# A minibinder against a bacterial Aha1-like domain

A loop tyrosine, sitting just after a proline, was the landmark of this site. It belonged to our target, a bacterial Activator of Hsp90 ATPase homologue 1/2-like C-terminal domain-containing protein, and the binder facing it was an 84-residue helical miniprotein.

The target sequence: MTNTLLFDFTVDKSAKTVFVKREFDAELSLVWDAFTKQEILDQWWAPKPYVSKTKVMNFEVGGRRFYAMVSPEGQERWSLQKYTSISPKINFKMTNAFADKDENPELPGSDWELNFSEQDGVTKVSITIYNESFERMEKLLDGFKQGFTLTLKNLEDLLTQMSQDNSERIC

The starting binder: VKEVIKEVATRYAQRLFKEGKFNEEGTAKALEEVKKEVFERAKNSGLSDEELDKLIRKYFYAVGMDMLQGYPGPSSERIDKLFN

Predicted starting complex, target first:
């Protein structure tokens, strides 16, 4: 029996906060790795036909992920994520901003908190995105909603493929 | 020729975005439509077919990138550099 997996995208305009909640039919360790390991992030962290290309990633407090969304023609839009808090397999926090090629952020950015929990083999990821500027948040909102929805679909497909591969080995 | 590319590519990218079809198949189909319209409307551009195709692809994918990231800066500034 296939349960309907949660996907919820909501906005609290007065608090300048975006909430994204999504369930994945995958164990918590795998979903945690998918958000925290460069080699997995680069497989899903951009809507097709664009791809993520991580140049630097140190997943530790005070570390950073510097990556680009890359077009089929090689055009790049860089972003800089800086990790401010990590509780392994529970949550992590980071700043997030667009950036230039020299890692200079376009401020203001946003602050992300990602929470991971598991129930009955389903992992729930709850993302809270705090924005300093209401005007910037509103300009980003429709594009981010559509782009990130497609991006999370890539993750869902990737996790499904990984599960099918493991099932075939076990069987 | 720049104005035609900008108008056509933006219109098709906006349509994909509004329809929620900005995925791999949708972008490939829309790009073919953009090429057809630009080639018809910009016959006397002075560019080879290959040069025109490259500019169309660059512009279309750049507009799509900004739309899907919700980039707050004006797309025209970055994209105008593609025509240098």
């Amino acid at each position: 029996m296939t349960n309907t997996l949660l996907f919820d995208f909501t906005v609290d305009k007065s608090a300048k906060t975006v909430f994204v909640k999504r369930e994945f039919d995958a164990e918590l360790s795998l979903v945690w790795d998918a958000f925290t390991k460069q080699e997995i992030l680069d497989q899903w962290w951009a809507p097709k036909p664009y791809v993520s290309k991580t140049k630097v990633m140190n997943f530790e407090v005070g570390g950073r992920r510097f990556y680009a969304m890359v077009s089929p023609e090689g055009q790049e839009r860089w972003s800089l994520q800086k990790y401010t808090s990590i509780s392994p397999k529970i949550n992590f926090k980071m700043t997030n901003a667009f950036a230039d090629k020299d890692e200079n952020p376009e401020l203001p950015g946003s602050d992300w908190e990602l929470n991971f929990s598991e129930q009955d083999g389903v992992t729930k990821v709850s993302i809270t995105i705090y924005n300093e500027s209401f005007e910037r948040m509103e300009k980003l909102l429709d594009g981010f909603k559509q782009g990130f929805t497609l991006t999370l679909k890539n993750l869902e497909d990737l996790l499904t493929q990984m599960s099918q591969d493991n099932s075939e080995r076990i069987c | 020729v720049k104005e035609v590319i900008k108008e056509v590519a933006t219109r098709y990218a906006q349509r994909l975005f509004k329809e929620g079809k900005f995925n791999e198949e949708g972008t490939a189909k829309a790009l073919e439509e953009v090429k057809k319209e630009v080639f018809e409307r910009a016959k006397n551009s002075g560019l080879s077919d290959e040069e025109l195709d490259k500019l169309i692809r660059k512009y279309f994918y750049a507009v799509g990138m900004d739309m899907l990231q919700g980039y707050p800066g004006p797309s025209s500034e970055r994209i105008d550099k593609l025509f240098n």

Every structure and outcome here was computed, and none was confirmed by experiment.

The site had three parts: the target's loop from Pro47 to Tyr50, a region of strands and loops carrying Met69, Glu73, Gln75, Arg77 and Phe98, and a helix bearing Gly143, Gln146, Gly147 and Leu150. The binder laid its third helix across them. Each variant was made from the current lead, the best design up to that point, and compared with it.

## The tyrosine loop and the neighbouring strands

Let's talk about T27Y+K58R+Y61R. The binder's Thr27, in helix 2, rested on target Pro49. In helix 3, Lys58 met the target's Glu73 and Gln75, and Tyr61 lay against its Pro49, Tyr50, Pro72 and Glu73. The variant was predicted to hurt binding severely, and no reliable bound arrangement emerged. Putting a charge where a ring had lain between prolines was a plausible cause, though the substitutions could not be separated.

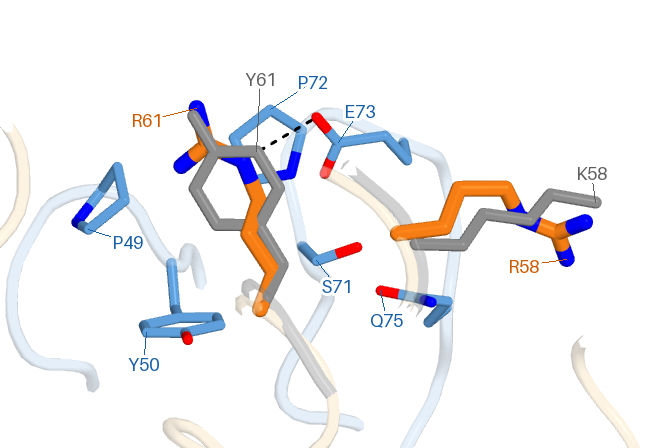
Binder substitutions Y61R and K58R, with old side chains in gray and new ones in orange, beside target Pro49, Tyr50, Glu73 and Gln75 in blue. Here and below, any dashes link polar atoms that lie close in one sampled model; a bond that most other predictions lack is treated as absent in the text.

Y71H changed a binder loop tyrosine that leaned on target Arg77 and Phe98 and hydrogen-bonded to Arg77 and Glu106. For the modelled complex, this was an affinity-neutral change. Histidine kept all but the Glu106 bond, so a smaller polar ring apparently did much the same job. Like other ties, it was not carried forward.

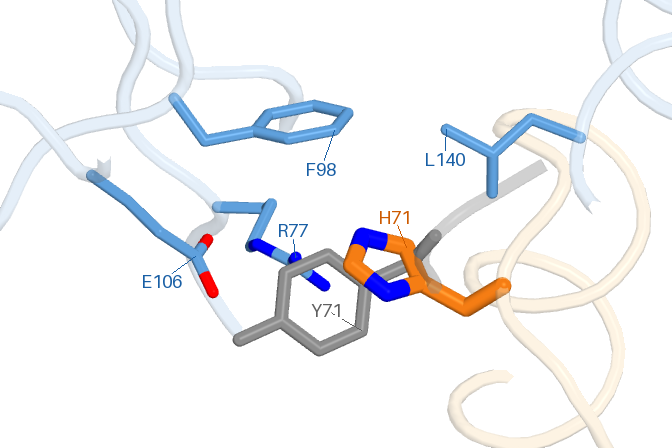
Y71H beside target Arg77, Phe98 and Glu106.

R57E+L68T+L82M altered the binder's Arg57, salt-bridged to target Glu73; Leu68, seated on target Pro47, Tyr50 and Gly147; and Leu82 in helix 4, grazing target Gln75. With these in place, the binder was predicted to match the current lead. Glu57 lost the bridge, Thr68 kept only Pro47, and Met82 stayed peripheral. Neither that bridge nor the full bulk of Leu68 seemed essential.

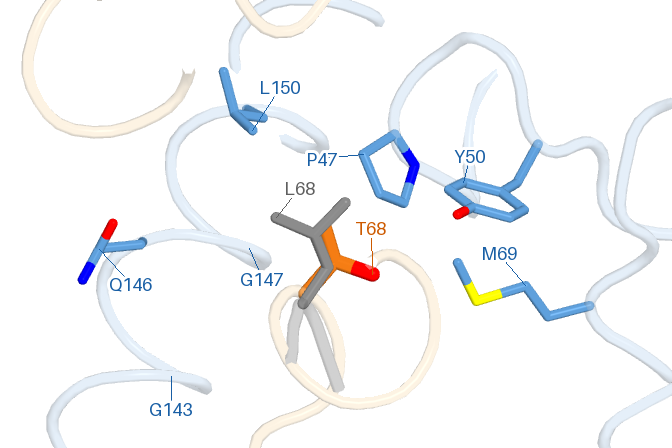
L68T beside target Pro47, Tyr50 and Gly147.

E24L+D66G+M67G replaced the binder's Glu24, which reached from helix 2 to target Lys48, along with Asp66, salt-bridged to target Arg77, and Met67, which brushed target Gly143. Once this variant was considered, binding was expected to decrease. Leu24 shifted to target Pro49, Gly66 lost the bridge, and binder Tyr71 lost its bond to target Glu106. The missing charge pair may have mattered, and consecutive glycines may have loosened helix 3.

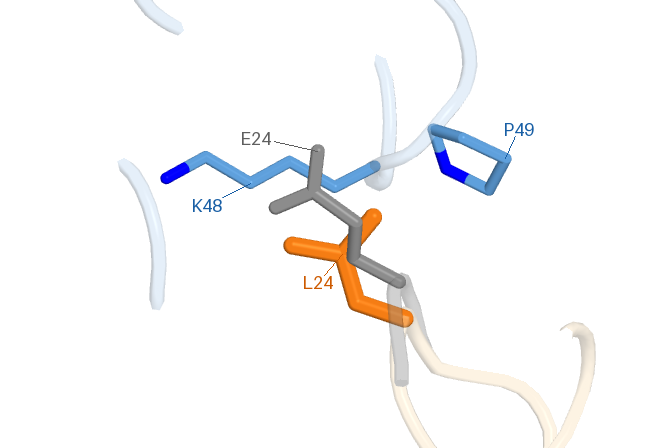
E24L beside target Lys48 and Pro49.

Let's turn to K58Y, where the binder's lysine had touched target Glu73 and made a backbone hydrogen bond with Gln75. Predicted binding did not change. Tyrosine kept both interactions and added packing on Gln75, suggesting that this position did not depend on a positive charge.

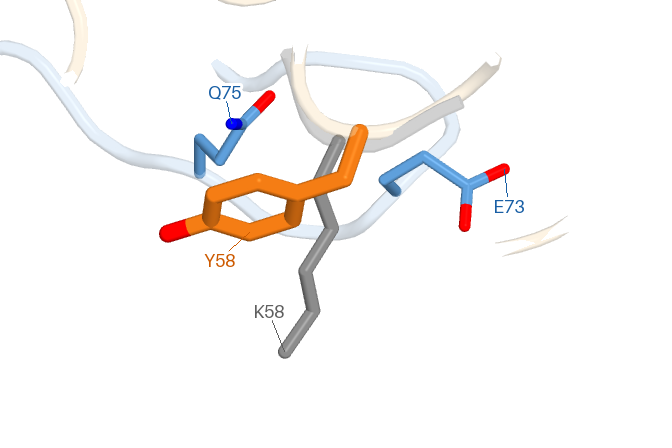
K58Y beside target Glu73 and Gln75.

R57E+Y61F+Y71A involved the binder's salt bridge to target Glu73, its ring between target Pro49 and Pro72, and its loop contact with target Arg77, Phe98 and Glu106. For the complex, this was computed to be an affinity-reducing change. Phe61 preserved the tyrosine's contacts, whereas Glu57 lost the bridge and Ala71 reached only Phe98. Since R57E had been tolerated in other company, suspicion fell on losing the polar ring at position 71.

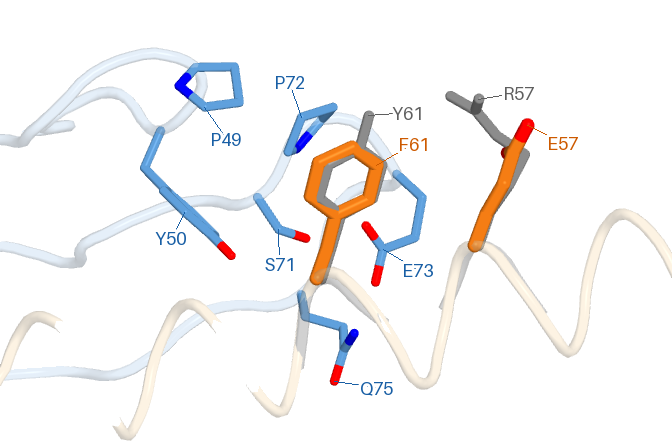
Y61F and R57E beside target Pro49, Tyr50, Pro72 and Glu73.

## Along the target helix

F22L changed a binder loop phenylalanine that only skimmed target Gln146 and Leu150. With leucine in place, the binder appeared in the prediction to outbind the current lead, and this variant took over. Leu22 remained just as marginal, but its neighbour Asn23 now settled on target Leu150, while binder Thr27 and Pro72 left target Pro49 and Lys139, respectively. The smaller side chain may have let the loop reposition, although its own contacts did not explain the gain.

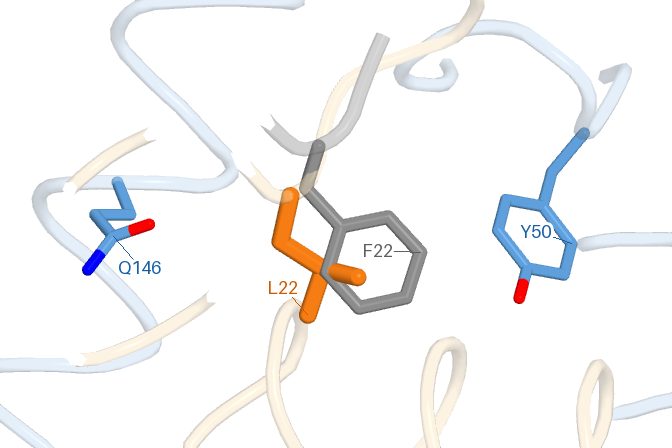
F22L beside target Tyr50 and Gln146.

G70S gave a side chain to a binder loop glycine that hovered near target Lys139, Leu140, Gly143 and Phe144. Binding was expected to stay level with the current lead. Serine made only glancing contact with target Phe98, Lys139 and Leu140, so there seemed to be room for a hydroxyl but little for it to do.

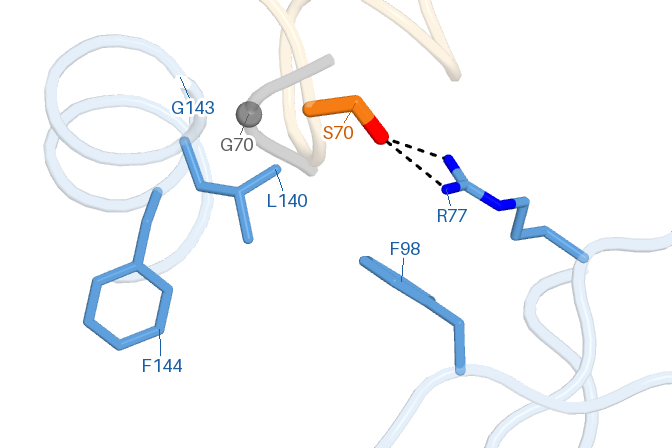
G70S beside target Phe98, Leu140 and Gly143.

Let's talk about F17W+M67A+L82F. Binder Phe17, in helix 1, covered target Asp142, Gly143 and Gln146, while binder Met67 and Leu82 hardly reached the target. The variant was predicted to hurt binding. Trp17 kept a backbone bond to Gln146 but stopped packing on it, Phe82 engaged target Gln75, and binder Tyr71 let go of target Arg77. Larger rings, or the space left by trimming Met67, may have shifted the binder's seating.

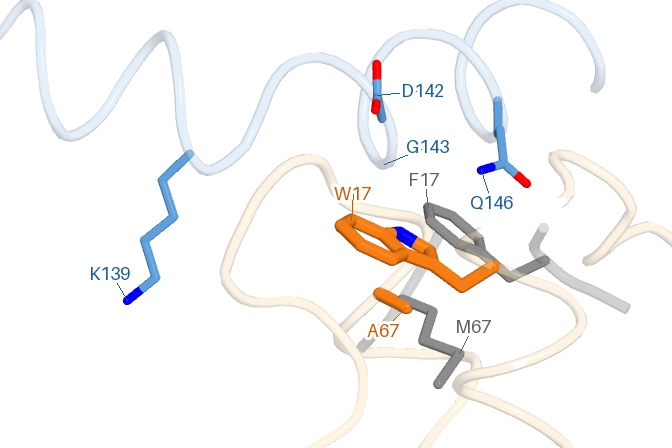
F17W and M67A beside target Asp142, Gly143 and Gln146.

F60R+Y61F+L68F lay entirely in binder helix 3. Phe60 had grazed target Tyr50, Tyr61 had spanned target Pro49 and Pro72, and Leu68 had touched target Pro47, Tyr50, Gln146 and Gly147. For the modelled complex, this was a strongly affinity-reducing change, with no trustworthy placement to inspect. Phe60 may have served the binder's own core, where arginine would fit poorly, but that remained a conjecture.

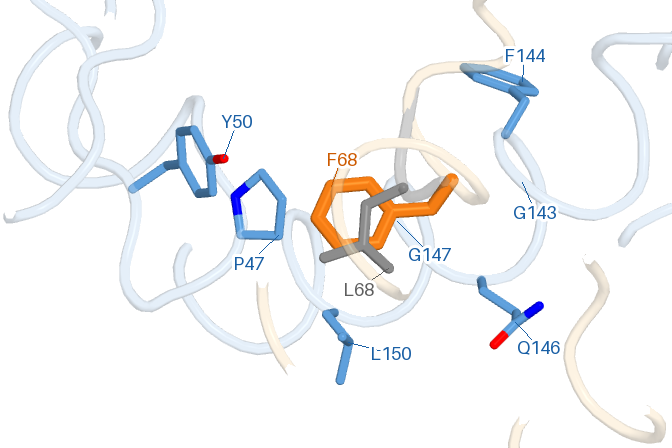
L68F beside target Pro47, Tyr50, Gln146 and Gly147.

F17K+M65P+L68F changed the binder's Phe17 and Leu68, both against the target helix, and Met65, which stretched across target Tyr50, Met69, Val70, Ser71 and Arg77. With these in place, the binder was predicted to fall far short of the current lead. Pro65 lost Val70, Ser71 and a backbone hydrogen bond to Tyr50. Lys17 packed only on target Gly143, while Phe68 kept most of leucine's contacts. Proline, which lacks an amide hydrogen and distorts helices, was a likely contributor.

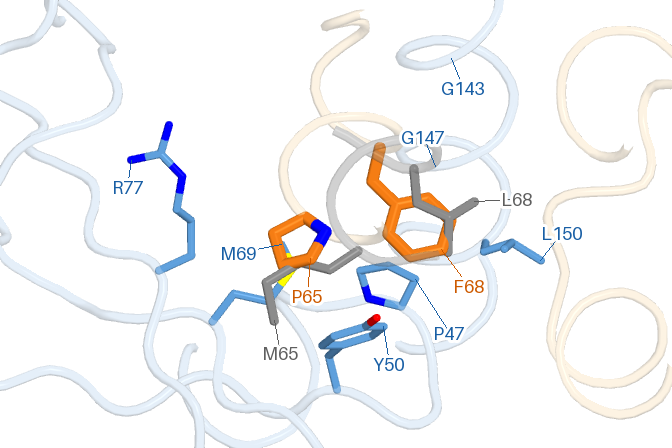
L68F and M65P beside target Pro47, Tyr50, Met69 and Arg77.

## Around the target's Lys48 and Pro49

G20E+T27L+F83V involved binder Gly20, in a loop just within reach of target Gln146, and Thr27 and Phe83, in helices 2 and 4, which had no steady target contact in the current lead. Once this variant was considered, binding was expected to increase, and it became the current lead, with F22L retained. Leu27 lay on target Pro49, while Glu20 and Val83 stayed at the fringe. Binder Glu24 also reached Pro49. At target Arg77, binder Gln69 gained a hydrogen bond and Leu82 gained packing, as Tyr71 lost its bond. Leucine against a nonpolar proline ring offered a reasonable explanation, but no variant isolated it.

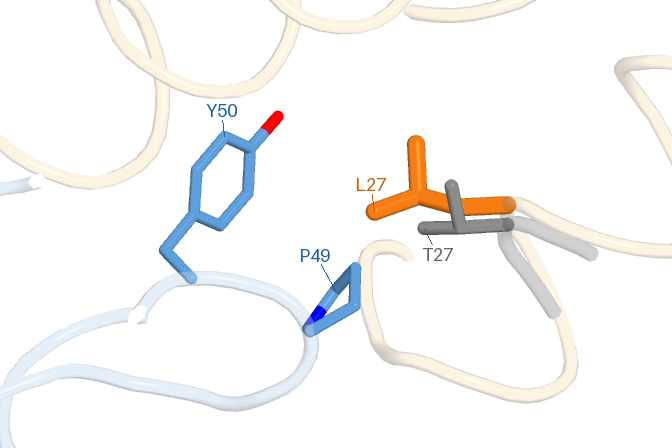
T27L beside target Pro49 and Tyr50.

Let's look at E24S+R57I+M67S. Binder Glu24 had touched target Lys48 and Pro49, Arg57 had paired with target Glu73, and Met67 had skirted target Gly143. The variant was predicted to hurt binding. Ser24 and Ile57 kept their packing partners, but the salt bridge disappeared. That loss had been tolerated before, so it seemed an incomplete explanation. Shortening Met67 had again accompanied a decline, hinting at a structural role within the binder.

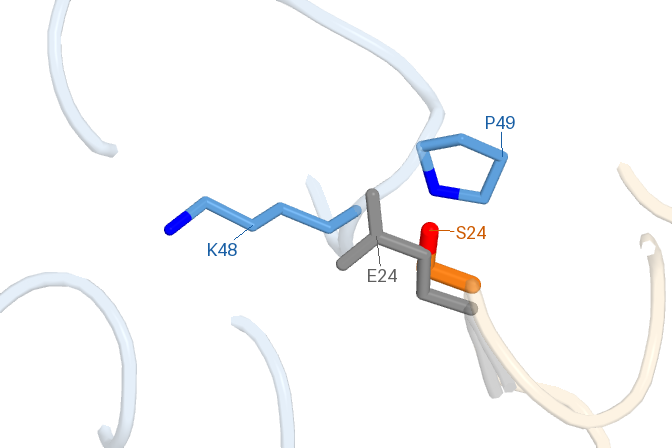
E24S beside target Lys48 and Pro49.

E24D+L27F+Q69F changed binder Glu24 and Leu27, both on target Pro49, and Gln69, which lay against target Met69, Arg77 and Phe98 and hydrogen-bonded to the arginine. For the complex, this was computed to reduce affinity. Asp24 kept only target Lys48, Phe27 added target Tyr50, and Phe69 exchanged Arg77 for target Pro47 and Tyr50. Meanwhile binder Tyr61, Met65 and Leu68 each lost some packing. The new rings may have crowded established contacts while sacrificing a polar one.

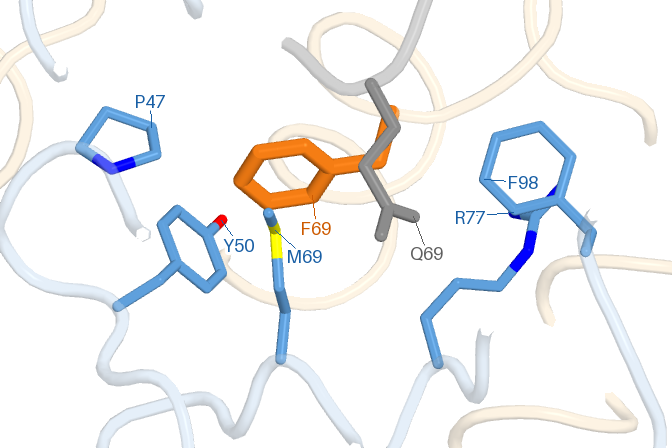
Q69F beside target Tyr50, Met69, Arg77 and Phe98.

L22H+L27Y+Y61I replaced the binder's Leu22, at the edge of the target helix; Leu27, on target Pro49; and Tyr61, on target Pro49, Tyr50 and Pro72. With these in place, the binder was predicted to underperform the current lead by a wide margin, and it could not be placed with confidence. Branched isoleucine may have been a poor substitute for a flat ring. However, both variants that removed this ring also put tyrosine at position 27, so either change could have been responsible.

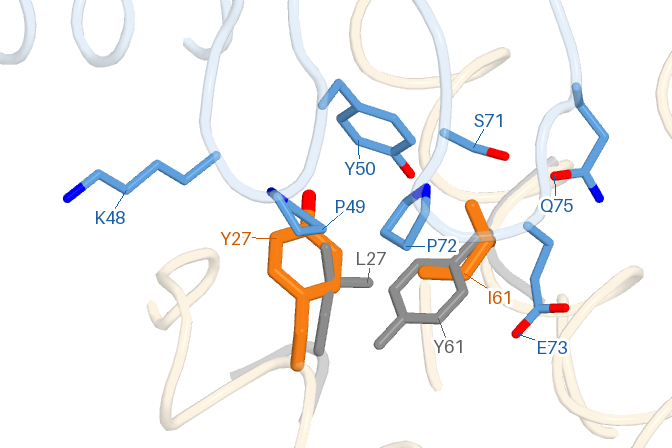
Y61I and L27Y beside target Pro49, Tyr50 and Pro72.

## The contact face of binder helix 3

K58Q removed the charge from a binder lysine that lay along target Glu73 and Gln75, with a backbone bond to the latter. Binding was expected to stay level with the current lead. Gln58 kept only the Glu73 packing, suggesting that this position's hold on Gln75 contributed little.

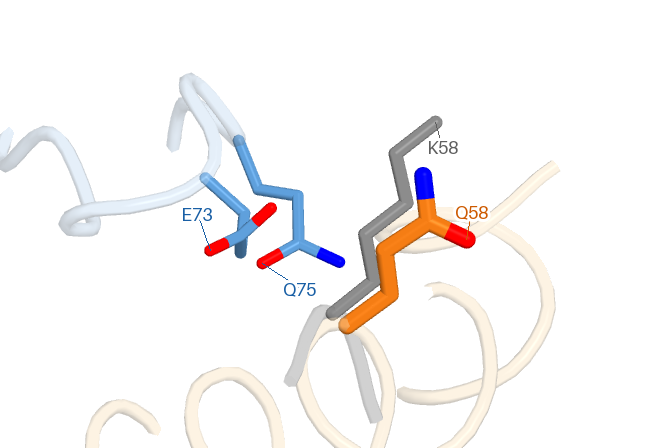
K58Q beside target Glu73 and Gln75.

Let's talk about L68F on its own, where the binder's leucine had rested on target Pro47, Tyr50 and Gly147. It did not change predicted binding. The ring added target Met69 and Leu150, but target Arg77 lost its bond to binder Gln69 and its packing with Leu82, so gains and losses may have cancelled. The steep declines in earlier variants containing L68F therefore probably involved their other substitutions.

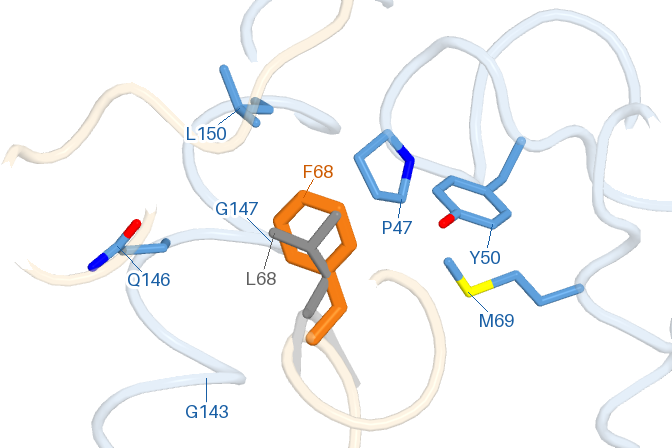
L68F beside target Pro47, Tyr50, Met69 and Leu150.

M65I replaced the binder methionine that spanned target Tyr50, Met69, Val70, Ser71 and Arg77. For the modelled complex, this was an affinity-reducing change. Isoleucine held Tyr50 and Arg77 and picked up target Gln75, but lost the stretch from Met69 to Ser71. Hydrophobicity alone seemed insufficient, and reaching that strand probably took a long, flexible, unbranched side chain.

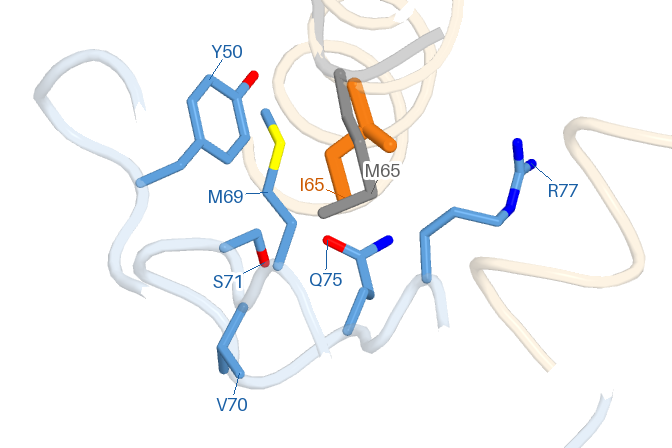
M65I beside target Tyr50, Met69, Val70, Ser71 and Arg77.

## The interface as a whole

The best design carried G20E+F22L+T27L+F83V. It was predicted to bind far better than the start, with a confidently modelled interface.

Its sequence: VKEVIKEVATRYAQRLFKEEKLNEEGLAKALEEVKKEVFERAKNSGLSDEELDKLIRKYFYAVGMDMLQGYPGPSSERIDKLVN

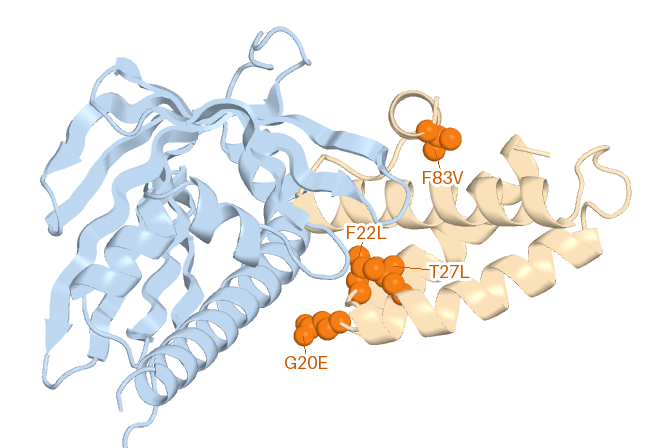
The final complex, with the target in pale blue, the binder in pale orange and the side chains that differ from the start as orange spheres.

So what did this target want? The predictions favored a binder helix presenting nonpolar side chains around target Tyr50. Methionine at binder position 65 had the most direct support, while the case for an aromatic ring at 61 rested on combined substitutions. Position 68 accepted leucine, phenylalanine or threonine, and 58 accepted lysine, tyrosine or glutamine.

Around target Arg77 and Phe98, the predictions favored polar partners on the binder: Asp66 for a salt bridge, Gln69 for a hydrogen bond, and tyrosine or histidine at 71. At the binder's edges, they favored Phe17 against the target helix, leucine over phenylalanine at 22, and Leu27 on target Pro49, the last in company with Glu20 and Val83.

The predictions argued against isoleucine or proline at binder position 65. With less certainty, because the substitutions came in groups, they also argued against removing the rings at 60, 61 or 71, replacing Glu24, shrinking Met67, putting glycines in helix 3, or adding aromatic bulk at 27 and 69.